Side-chain replacements in a nanobody against a Myxococcus YncE family protein

The target was a YncE family protein from Myxococcus, possibly a single domain of it: MDPRFSARGPGMSAVGPAGIALAPDGSTLVINTFGPGRLFVIRPGTRGQGPSVREVSLPRRLENPDGMRFAPDGRLLLVEGATRSGDGRLVRIDVLGKSRGAKVLEVLASGMESPVNLTVSDEGTVWVTEARLRDRILRGPEAALPQVFWVASLPLPR

The starting nanobody, numbered sequentially along the chain like the target, was: EVQLLESGGGLVQPGGSLRLSCAASGRSISDYDMAWFRQAPGKERELVSEITTDGDISYADSVKGRFTISRDNSKNTLYLQMNSLKPEDTAVYYCNAIKYRGRKGDPYWGQGTLVTVSS

The two are predicted to dock like this:
């Protein structure tokens, strides 16, 4: 099968996607856009139907969402790079839950330095890379790259 | 590319008000996430307020309730109304515009306008 397909839906613009995660069902995708920060659920097409794209309703725009991973309990974890505010966050969202209306954004950690990506163990430990790239994004390629980055960990609350 | 020019800075007493303007040319500000930053002597540049292309507005905690960001697309101008000014608001204030493609951002900055709050 050709792994490339196009997806279109209401509210998708010519902005560039950043993060992607595969849901536990093995076929549903979540993608984000970096700015303005939005989330989309994509279900690949089936017989006679093309792919579906649905924007996730959120109580606020995400600030530069980036890496994403589904936790063992089926909820989505993502990082907000927070380019302008500098307040990088790790967030949990029940993005595939059946509730109507805007999804709840649960902030699990804040004050992170340009978090970029994450992973989560089966035991519920979250590991996050803090790339410290705020200056580079704000000032462009003339800004010095950091010489040190951080890897943070925290237990995933129930 | 967009060019940004700030104005409206000056010397003001504590408790006073100023309105900053950022006149844009070359491109419409409606295409960009717009923001005000400030930099006090010896400190890093910090975000003061942001208005995104889809109209979401945010403020730093230190200025909430005192500062108001707005834009007028017909005049291609971003504003910052600063009320109840305090000496700690003394800084050079910068206008910023950024447009993202993926994680790549193309930032544009004005030259800054000085605000001094002192008795």
């Amino acid at each position: 099968m050709d792994p490339r397909f196009s997806a279109r839906g209401p509210g998708m613009s010519a902005v560039g996607p950043a993060g992607i995660a595969l849901a536990p069902d093995g076929s549903t995708l979540v993608i984000n856009t970096f700015g303005p920060g939005r989330l989309f659920v994509i279900r690949p097409g089936t017989r006679g139907q093309g792919p579906s794209v649905r924007e996730v309703s959120l109580p606020r725009r995400l600030e530069n969402p980036d890496g994403m991973r589904f936790a063992p309990d089926g909820r989505l974890l993502l990082v907000e790079g927070a380019t302008r505010s500098g307040d990088g966050r790790l967030v949990r969202i029940d993005v595939l839950g059946k509730s109507r209306g805007a999804k709840v954004l649960e902030v699990l950690a804040s004050g992170m330095e340009s978090p970029v990506n994450l992973t989560v163990s089966d035991e519920g430990t979250v590991w996050v890379t803090e790339a410290r790239l705020r200056d580079r994004i704000l000032r462009g390629p003339e800004a010095a790259l950091p010489q040190v980055f951080w890897v943070a960990s925290l237990p995933l609350p129930r | 590319e967009v060019q940004l020019l700030e104005s409206g800075g000056g010397l003001v007493q504590p408790g006073g008000s100023l309105r900053l303007s950022c006149a844009a040319s070359g491109r419409s500000i409606s295409d960009y996430d717009m923001a005000w930053f400030r930099q006090a002597p010896g400190k890093e540049r910090e975000l003061v307020s942001e208005i995104t292309t889809d109209g979401d507005i945010s403020y730093a905690d230190s200025v909430k309730g005192r500062f108001t960001i707005s834009r007028d697309n017909s005049k291609n101008t971003l504003y910052l109304q600063m009320n109840s000014l305090k000496p700690e608001d003394t800084a050079v204030y910068y206008c910023n515009a950024i447009k993202y493609r993926g994680r790549k951002g193309d930032p544009y900055w004005g030259q800054g306008t000085l605000v001094t709050v002192s008795s």

Every statement about binding rests on a computed assessment of a modelled interface, and neither structures nor outcomes were measured.

The first step made two replacements in the binder's CDR3 loop, R to E at position 101 and R to F at position 103. Predicted binding suffered, and the starting design remained the parent. R101 had only grazed the target's V15, whereas R103 had lain against the target's A18, F34 and D66 and formed a salt bridge with D66. Phenylalanine cannot pair with a carboxylate, so losing that bridge was a plausible cause. The variant had no reliable pose, however, and the charge reversal at 101 may also have mattered.

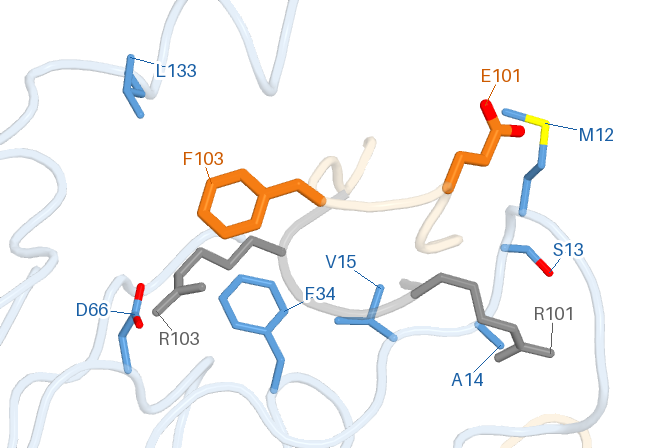
R101E and R103F near the target's V15, F34 and D66, with old side chains in gray, new ones in orange and target residues in blue. Each close-up shows one of several predicted models, with close polar atoms joined by dashes; the text goes by what most predictions agree on, which may be fewer bonds.

The second step combined Y to H at position 100 with R to V at position 103, both in CDR3. The expected effect on affinity was detrimental, and the pair was dropped. Y100 had rested on the target's F34 and G35. Histidine offers a smaller, more polar ring, and valine has neither the reach nor the charge to pair with the target's D66. No dependable model of the complex emerged, but removal of R103 was common to this variant and the previous one.

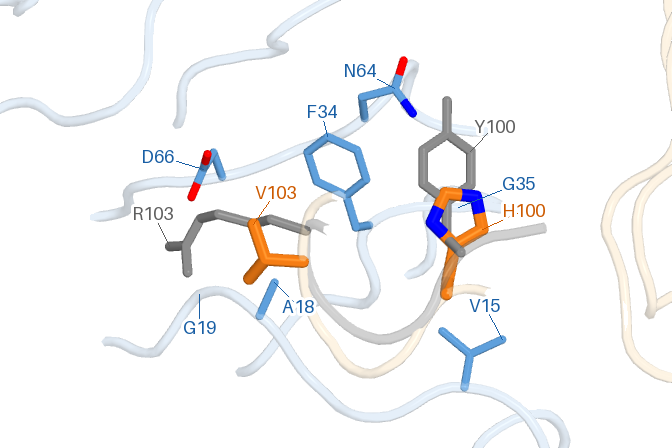
Y100H and R103V beside the target's A18, F34, G35 and D66.

Next came N to R at position 96 and Y to F at position 100. The variant was predicted to underperform the parent and was set aside. N96, at the base of CDR3, had hydrogen-bonded to the target's R84, a residue also surrounded by the binder's A35, F37, L47, E50 and I98. Another arginine would bring bulk and like charge to this crowded spot, which seemed a greater disturbance than removing the tyrosine hydroxyl. The pose was too uncertain to confirm this.

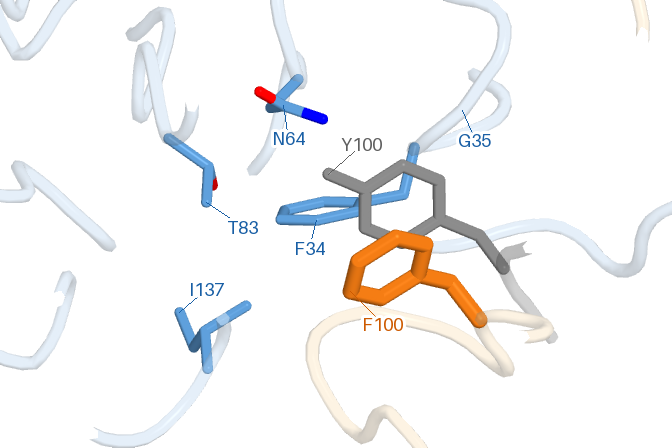
Y100F near the target's F34, G35 and T83.

The fourth step replaced T with W at position 52, in CDR2. The computed verdict was an improved binder, and it became the parent. Threonine had made no consistent contact, whereas tryptophan lay against the target's G35 and P36. Glycine leaves the backbone exposed and proline presents a nonpolar ring, so together they suit a broad aromatic face. The indole probably helped by covering surface that the short threonine could not reach.

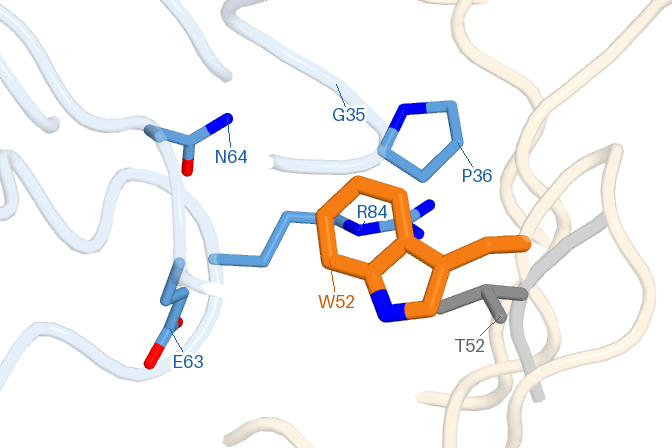
T52W beside the target's G35 and P36.

On this new parent, E was replaced with R at position 50, also in CDR2. Predicted binding fell sharply, and the glutamate was kept. E50 had formed a salt bridge with the target's R84 while sitting near the like-charged target residue E63. Arginine might in principle have paired with E63, but the variant could not be placed with confidence. Exchanging attraction to R84 for repulsion apparently outweighed any such benefit.

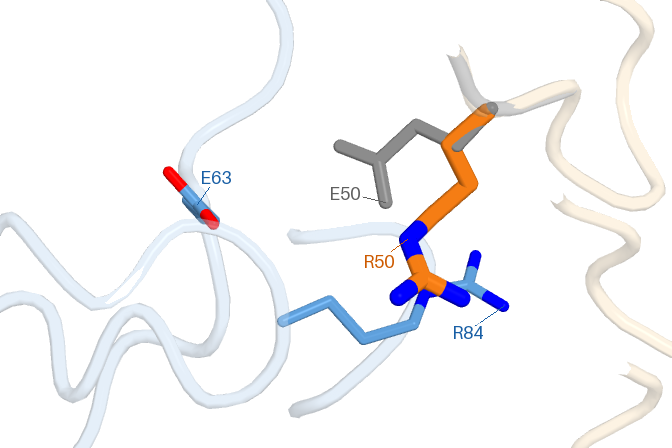
E50R, laid onto the parent's pose, with the target's E63 and R84.

The sixth step paired D to Y at position 54, in CDR2, with N to D at position 96. Modelled binding to the target was lower, and neither replacement was retained. D54 had formed salt bridges with the target's R38 and R61. Tyrosine gave these up, keeping contact with the target's P36 and reaching G11, where it hydrogen-bonded to the backbone. D96 gained a salt bridge with the target's R84, but the binder's I98 lost its packing there. The new interactions seemingly did not repay those lost, although the two replacements could not be judged separately.

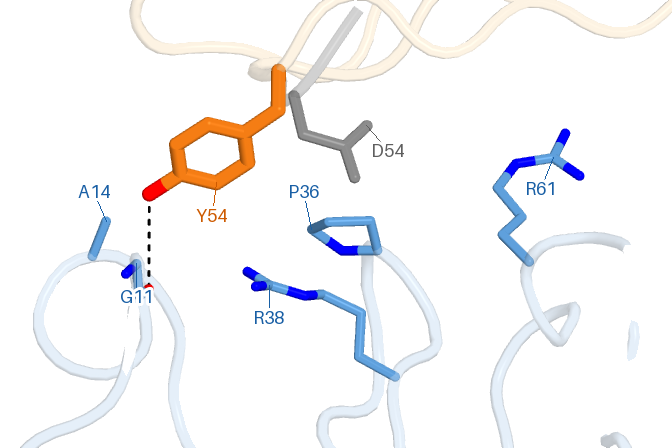
D54Y among the target's G11, P36, R38 and R61.

The seventh step changed D to F at position 56, in CDR2. Binding was predicted to suffer, so the parent stood. Both side chains lay against the target's R61, but the surroundings changed. The binder's M34 gained a backbone hydrogen bond to the target's R84, while D54 lost contact with the target's P36, I98 with R84, and G102 its backbone hydrogen bond with V15. The ring may have unsettled the wider fit, besides removing a negative charge beside an arginine.

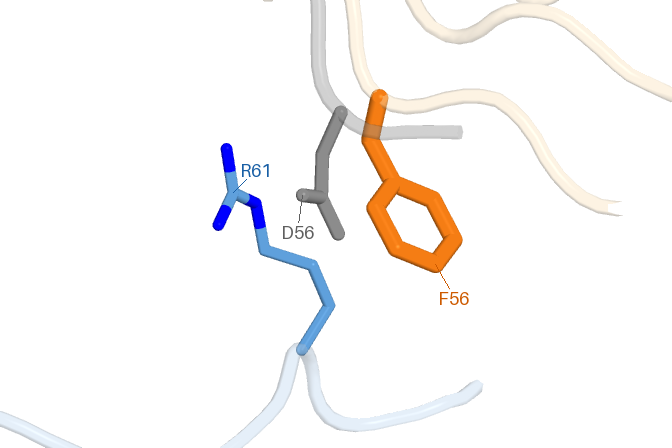
D56F next to the target's R61.

D to F at position 54 was then tried alone. Its expected effect on affinity was unfavorable, and it was discarded. Phenylalanine preserved the packing on the target's P36 and R38 but could not form the salt bridges with R38 and R61. The binder's D56 took up a bridge to R61, and M34 gained a backbone hydrogen bond to the target's R84, without making good the loss. This single replacement suggested that charge mattered more than nonpolar bulk at 54.

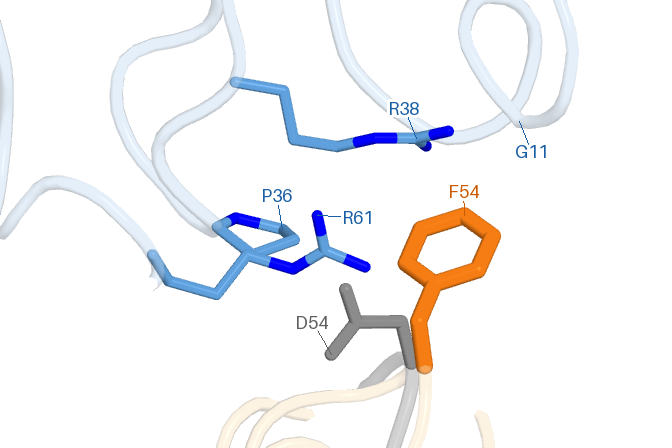
D54F with the target's P36, R38 and R61.

The ninth step joined D to S at position 33, in CDR1, with D to E at position 54. The variant was predicted to perform much like the parent, which stayed in place. Serine kept the backbone hydrogen bond from position 33 to the target's R84 and added a further hydrogen bond to that residue. Glutamate retained the bridge to the target's R38 but lost the one to R61 and the packing on P36. Either both replacements were mild or a gain offset a loss.

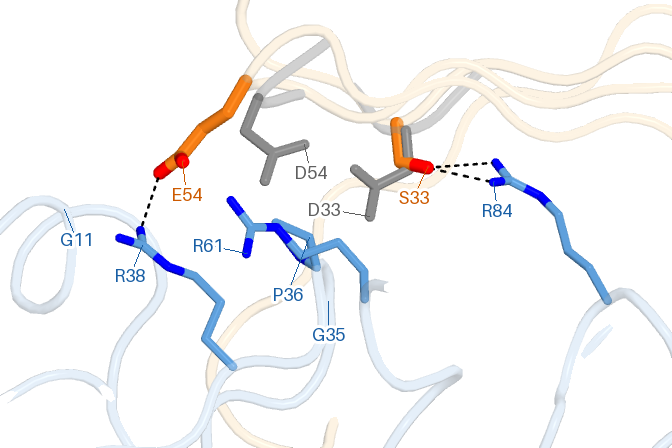
D33S and D54E with the target's P36, R38, R61 and R84.

The tenth step made Y to F at position 100 and P to V at position 107, both in CDR3. The computed verdict was a roughly equivalent binder, and the pair was not adopted. F100 stayed on the target's F34, exchanging G35 for T83, and valine sat against the target's L138 as proline had. Both replacements preserved nonpolar contact. The tyrosine hydroxyl thus looked dispensable, which cast more suspicion on R96 in the third step.

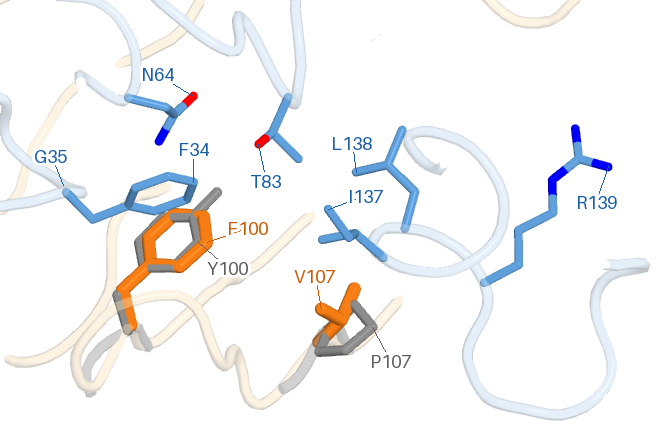
Y100F and P107V with the target's F34, G35, T83 and L138.

P to T at position 107 followed on its own. It did not appreciably alter predicted binding, and proline was kept. Threonine only brushed the target's I137 and L138, while the binder's Y100 gained a hydrogen bond to the target's N64. The proline ring appeared unnecessary in this parent, though the new bond may have compensated for looser packing.

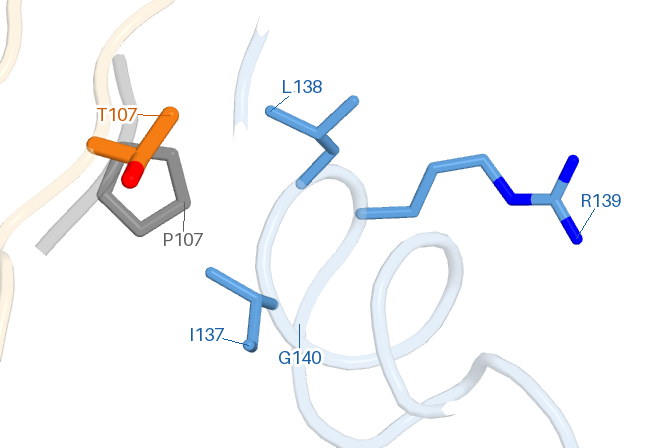
P107T near the target's I137, L138 and R139.

The twelfth step introduced D to F at position 33 and D to Y at position 54. Modelled binding was far lower, and the parent was unchanged. No trustworthy pose was obtained. Tyrosine again removed the carboxylate that paired with the target's R38 and R61. The fall was steeper than in the earlier aromatic variants at 54, hinting that a large ring at 33 also fitted poorly beside the target's R84.

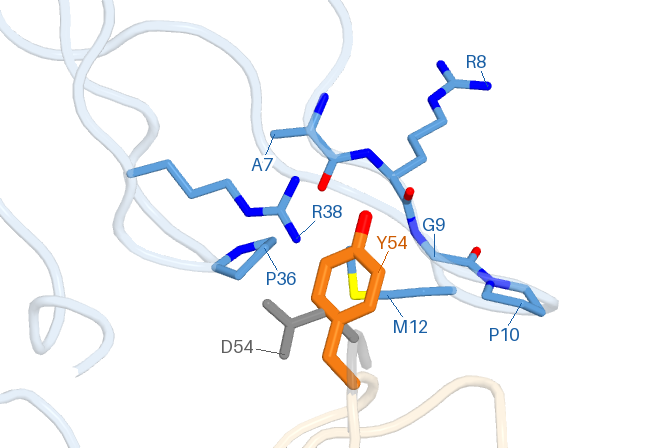
D54Y near the target's R8, P10, P36 and R38.

The thirteenth step combined N to G at position 96 with R to L at position 101. Predicted binding suffered badly, and both were rejected. Glycine removed the side chain that hydrogen-bonded to the target's R84 and may have loosened the base of CDR3. R101 had scarcely met the target's V15, so its contacts explained little, although it could have influenced loop shape or overall charge. Without a credible pose, the cause remained open.

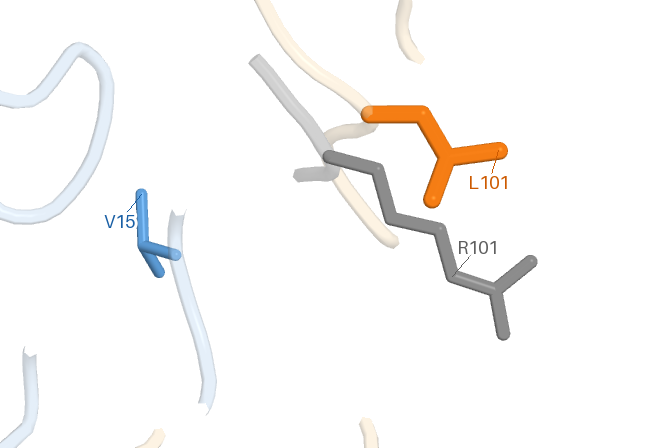
R101L beside the target's V15.

The next replacements were D to S at position 54 and Y to L at position 100. The expected effect on affinity was adverse, and neither was carried forward. Serine lost the bridges to the target's R38 and R61 and barely reached P36, while leucine held the target's F34 but not G35. The binder shifted: its D56 met the target's P36 and bridged to R61, its R103 left A18 for V116, and its G102 lost the hydrogen bond with V15. Shrinking both side chains probably left the original pose less well supported.

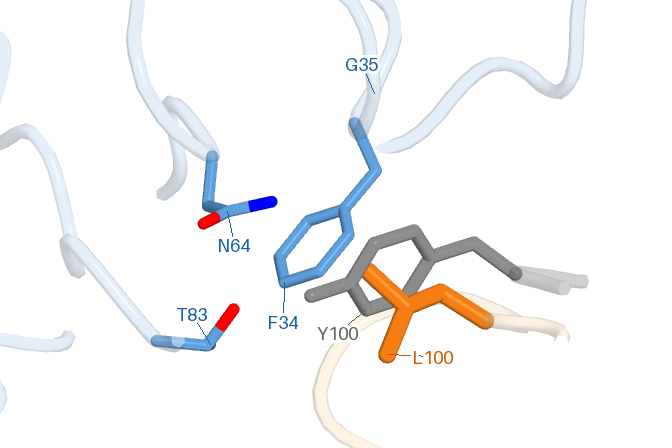
Y100L with the target's F34, G35 and T83.

The fifteenth step made D to N at position 33 and M to D at position 34, both in CDR1. The variant was predicted to outperform the parent by a wide margin and took its place. N33 kept the backbone hydrogen bond to the target's R84 and added one to the backbone of the target's G35. An amide can donate a hydrogen bond where a carboxylate cannot, which offered one explanation. Position 34 hardly touched R84 before or after, so contacts revealed no role for it. Neither replacement was tested alone, and the credit belonged to the pair.

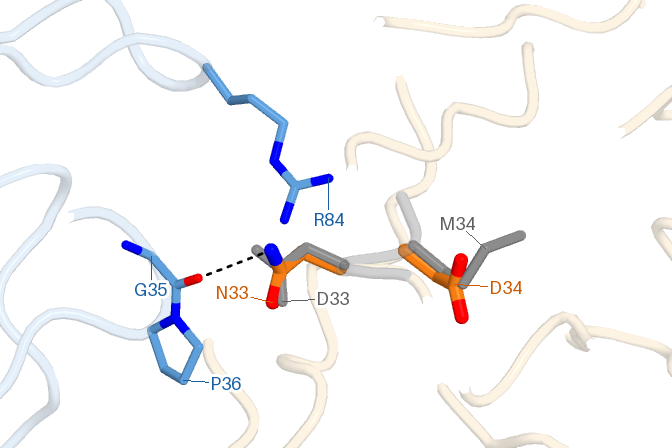
D33N and M34D with the target's G35, P36 and R84.

On that parent, D to E at position 54 was combined with P to G at position 107. The computed verdict was a severely impaired binder, and the pair was dropped. Glutamate kept the bridges to the target's R38 and R61 but left P36, while the binder's D56 gained a bridge to R61 and W52 lost its packing on it. Proline had by now lain against the target's L138, R139 and G140, and glycine made no lasting contact. Since E54 had been tolerated in the ninth step, lost packing and greater flexibility at 107 were the likelier causes, although the parents differed.

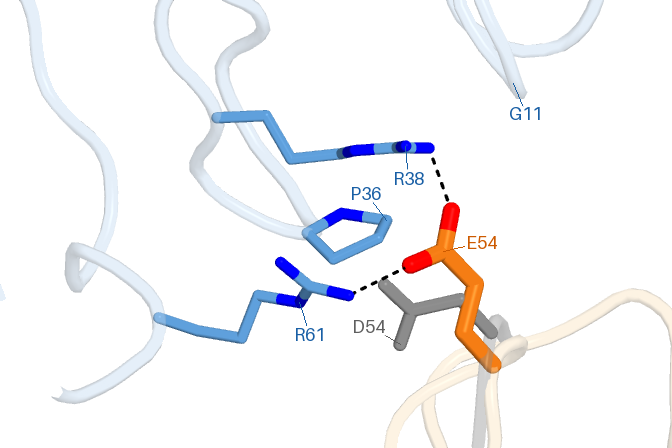
D54E with the target's P36, R38 and R61.

The best design overall came from the fifteenth step and carried W52, N33 and D34. It was predicted to bind far better than the starting nanobody, with moderate confidence in the modelled interface. Its sequence was: EVQLLESGGGLVQPGGSLRLSCAASGRSISDYNDAWFRQAPGKERELVSEIWTDGDISYADSVKGRFTISRDNSKNTLYLQMNSLKPEDTAVYYCNAIKYRGRKGDPYWGQGTLVTVSS

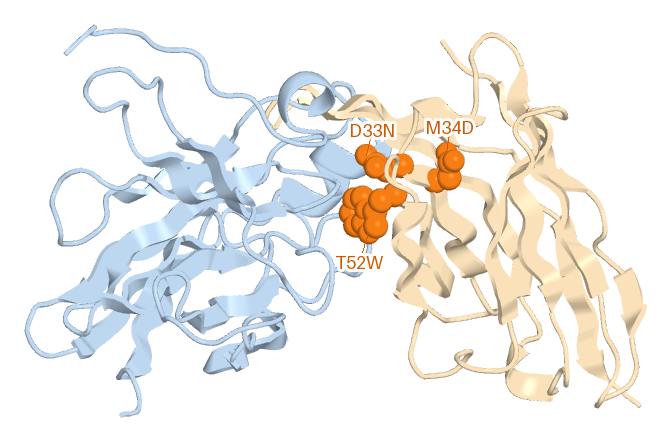
The whole final complex, with the target in pale blue, the binder in pale orange and the side chains that differ from the start as orange spheres.

The predictions favored a binder that enclosed the target's R84, with an acid at position 50, asparagine at 96 and nonpolar packing from A35, F37, L47 and I98. They favored complementary charges nearby: aspartates at 54 and 56 toward the target's R38 and R61, and arginine at 103 toward its D66. The target's F34, G35 and P36 suited aromatic side chains, tryptophan at binder position 52 and tyrosine or phenylalanine at 100, along with asparagine at 33 accompanied by aspartate at 34. Beside the target's L138, which the binder's W109 also held, position 107 accepted proline, valine or threonine.

The predictions argued most directly against a positive charge at 50 and against aromatic rings in place of the acids at 54 and 56. Less certainly, because these came only in pairs, they disfavored losing R101 or R103, replacing N96, a bulky residue at 33 and glycine at 107.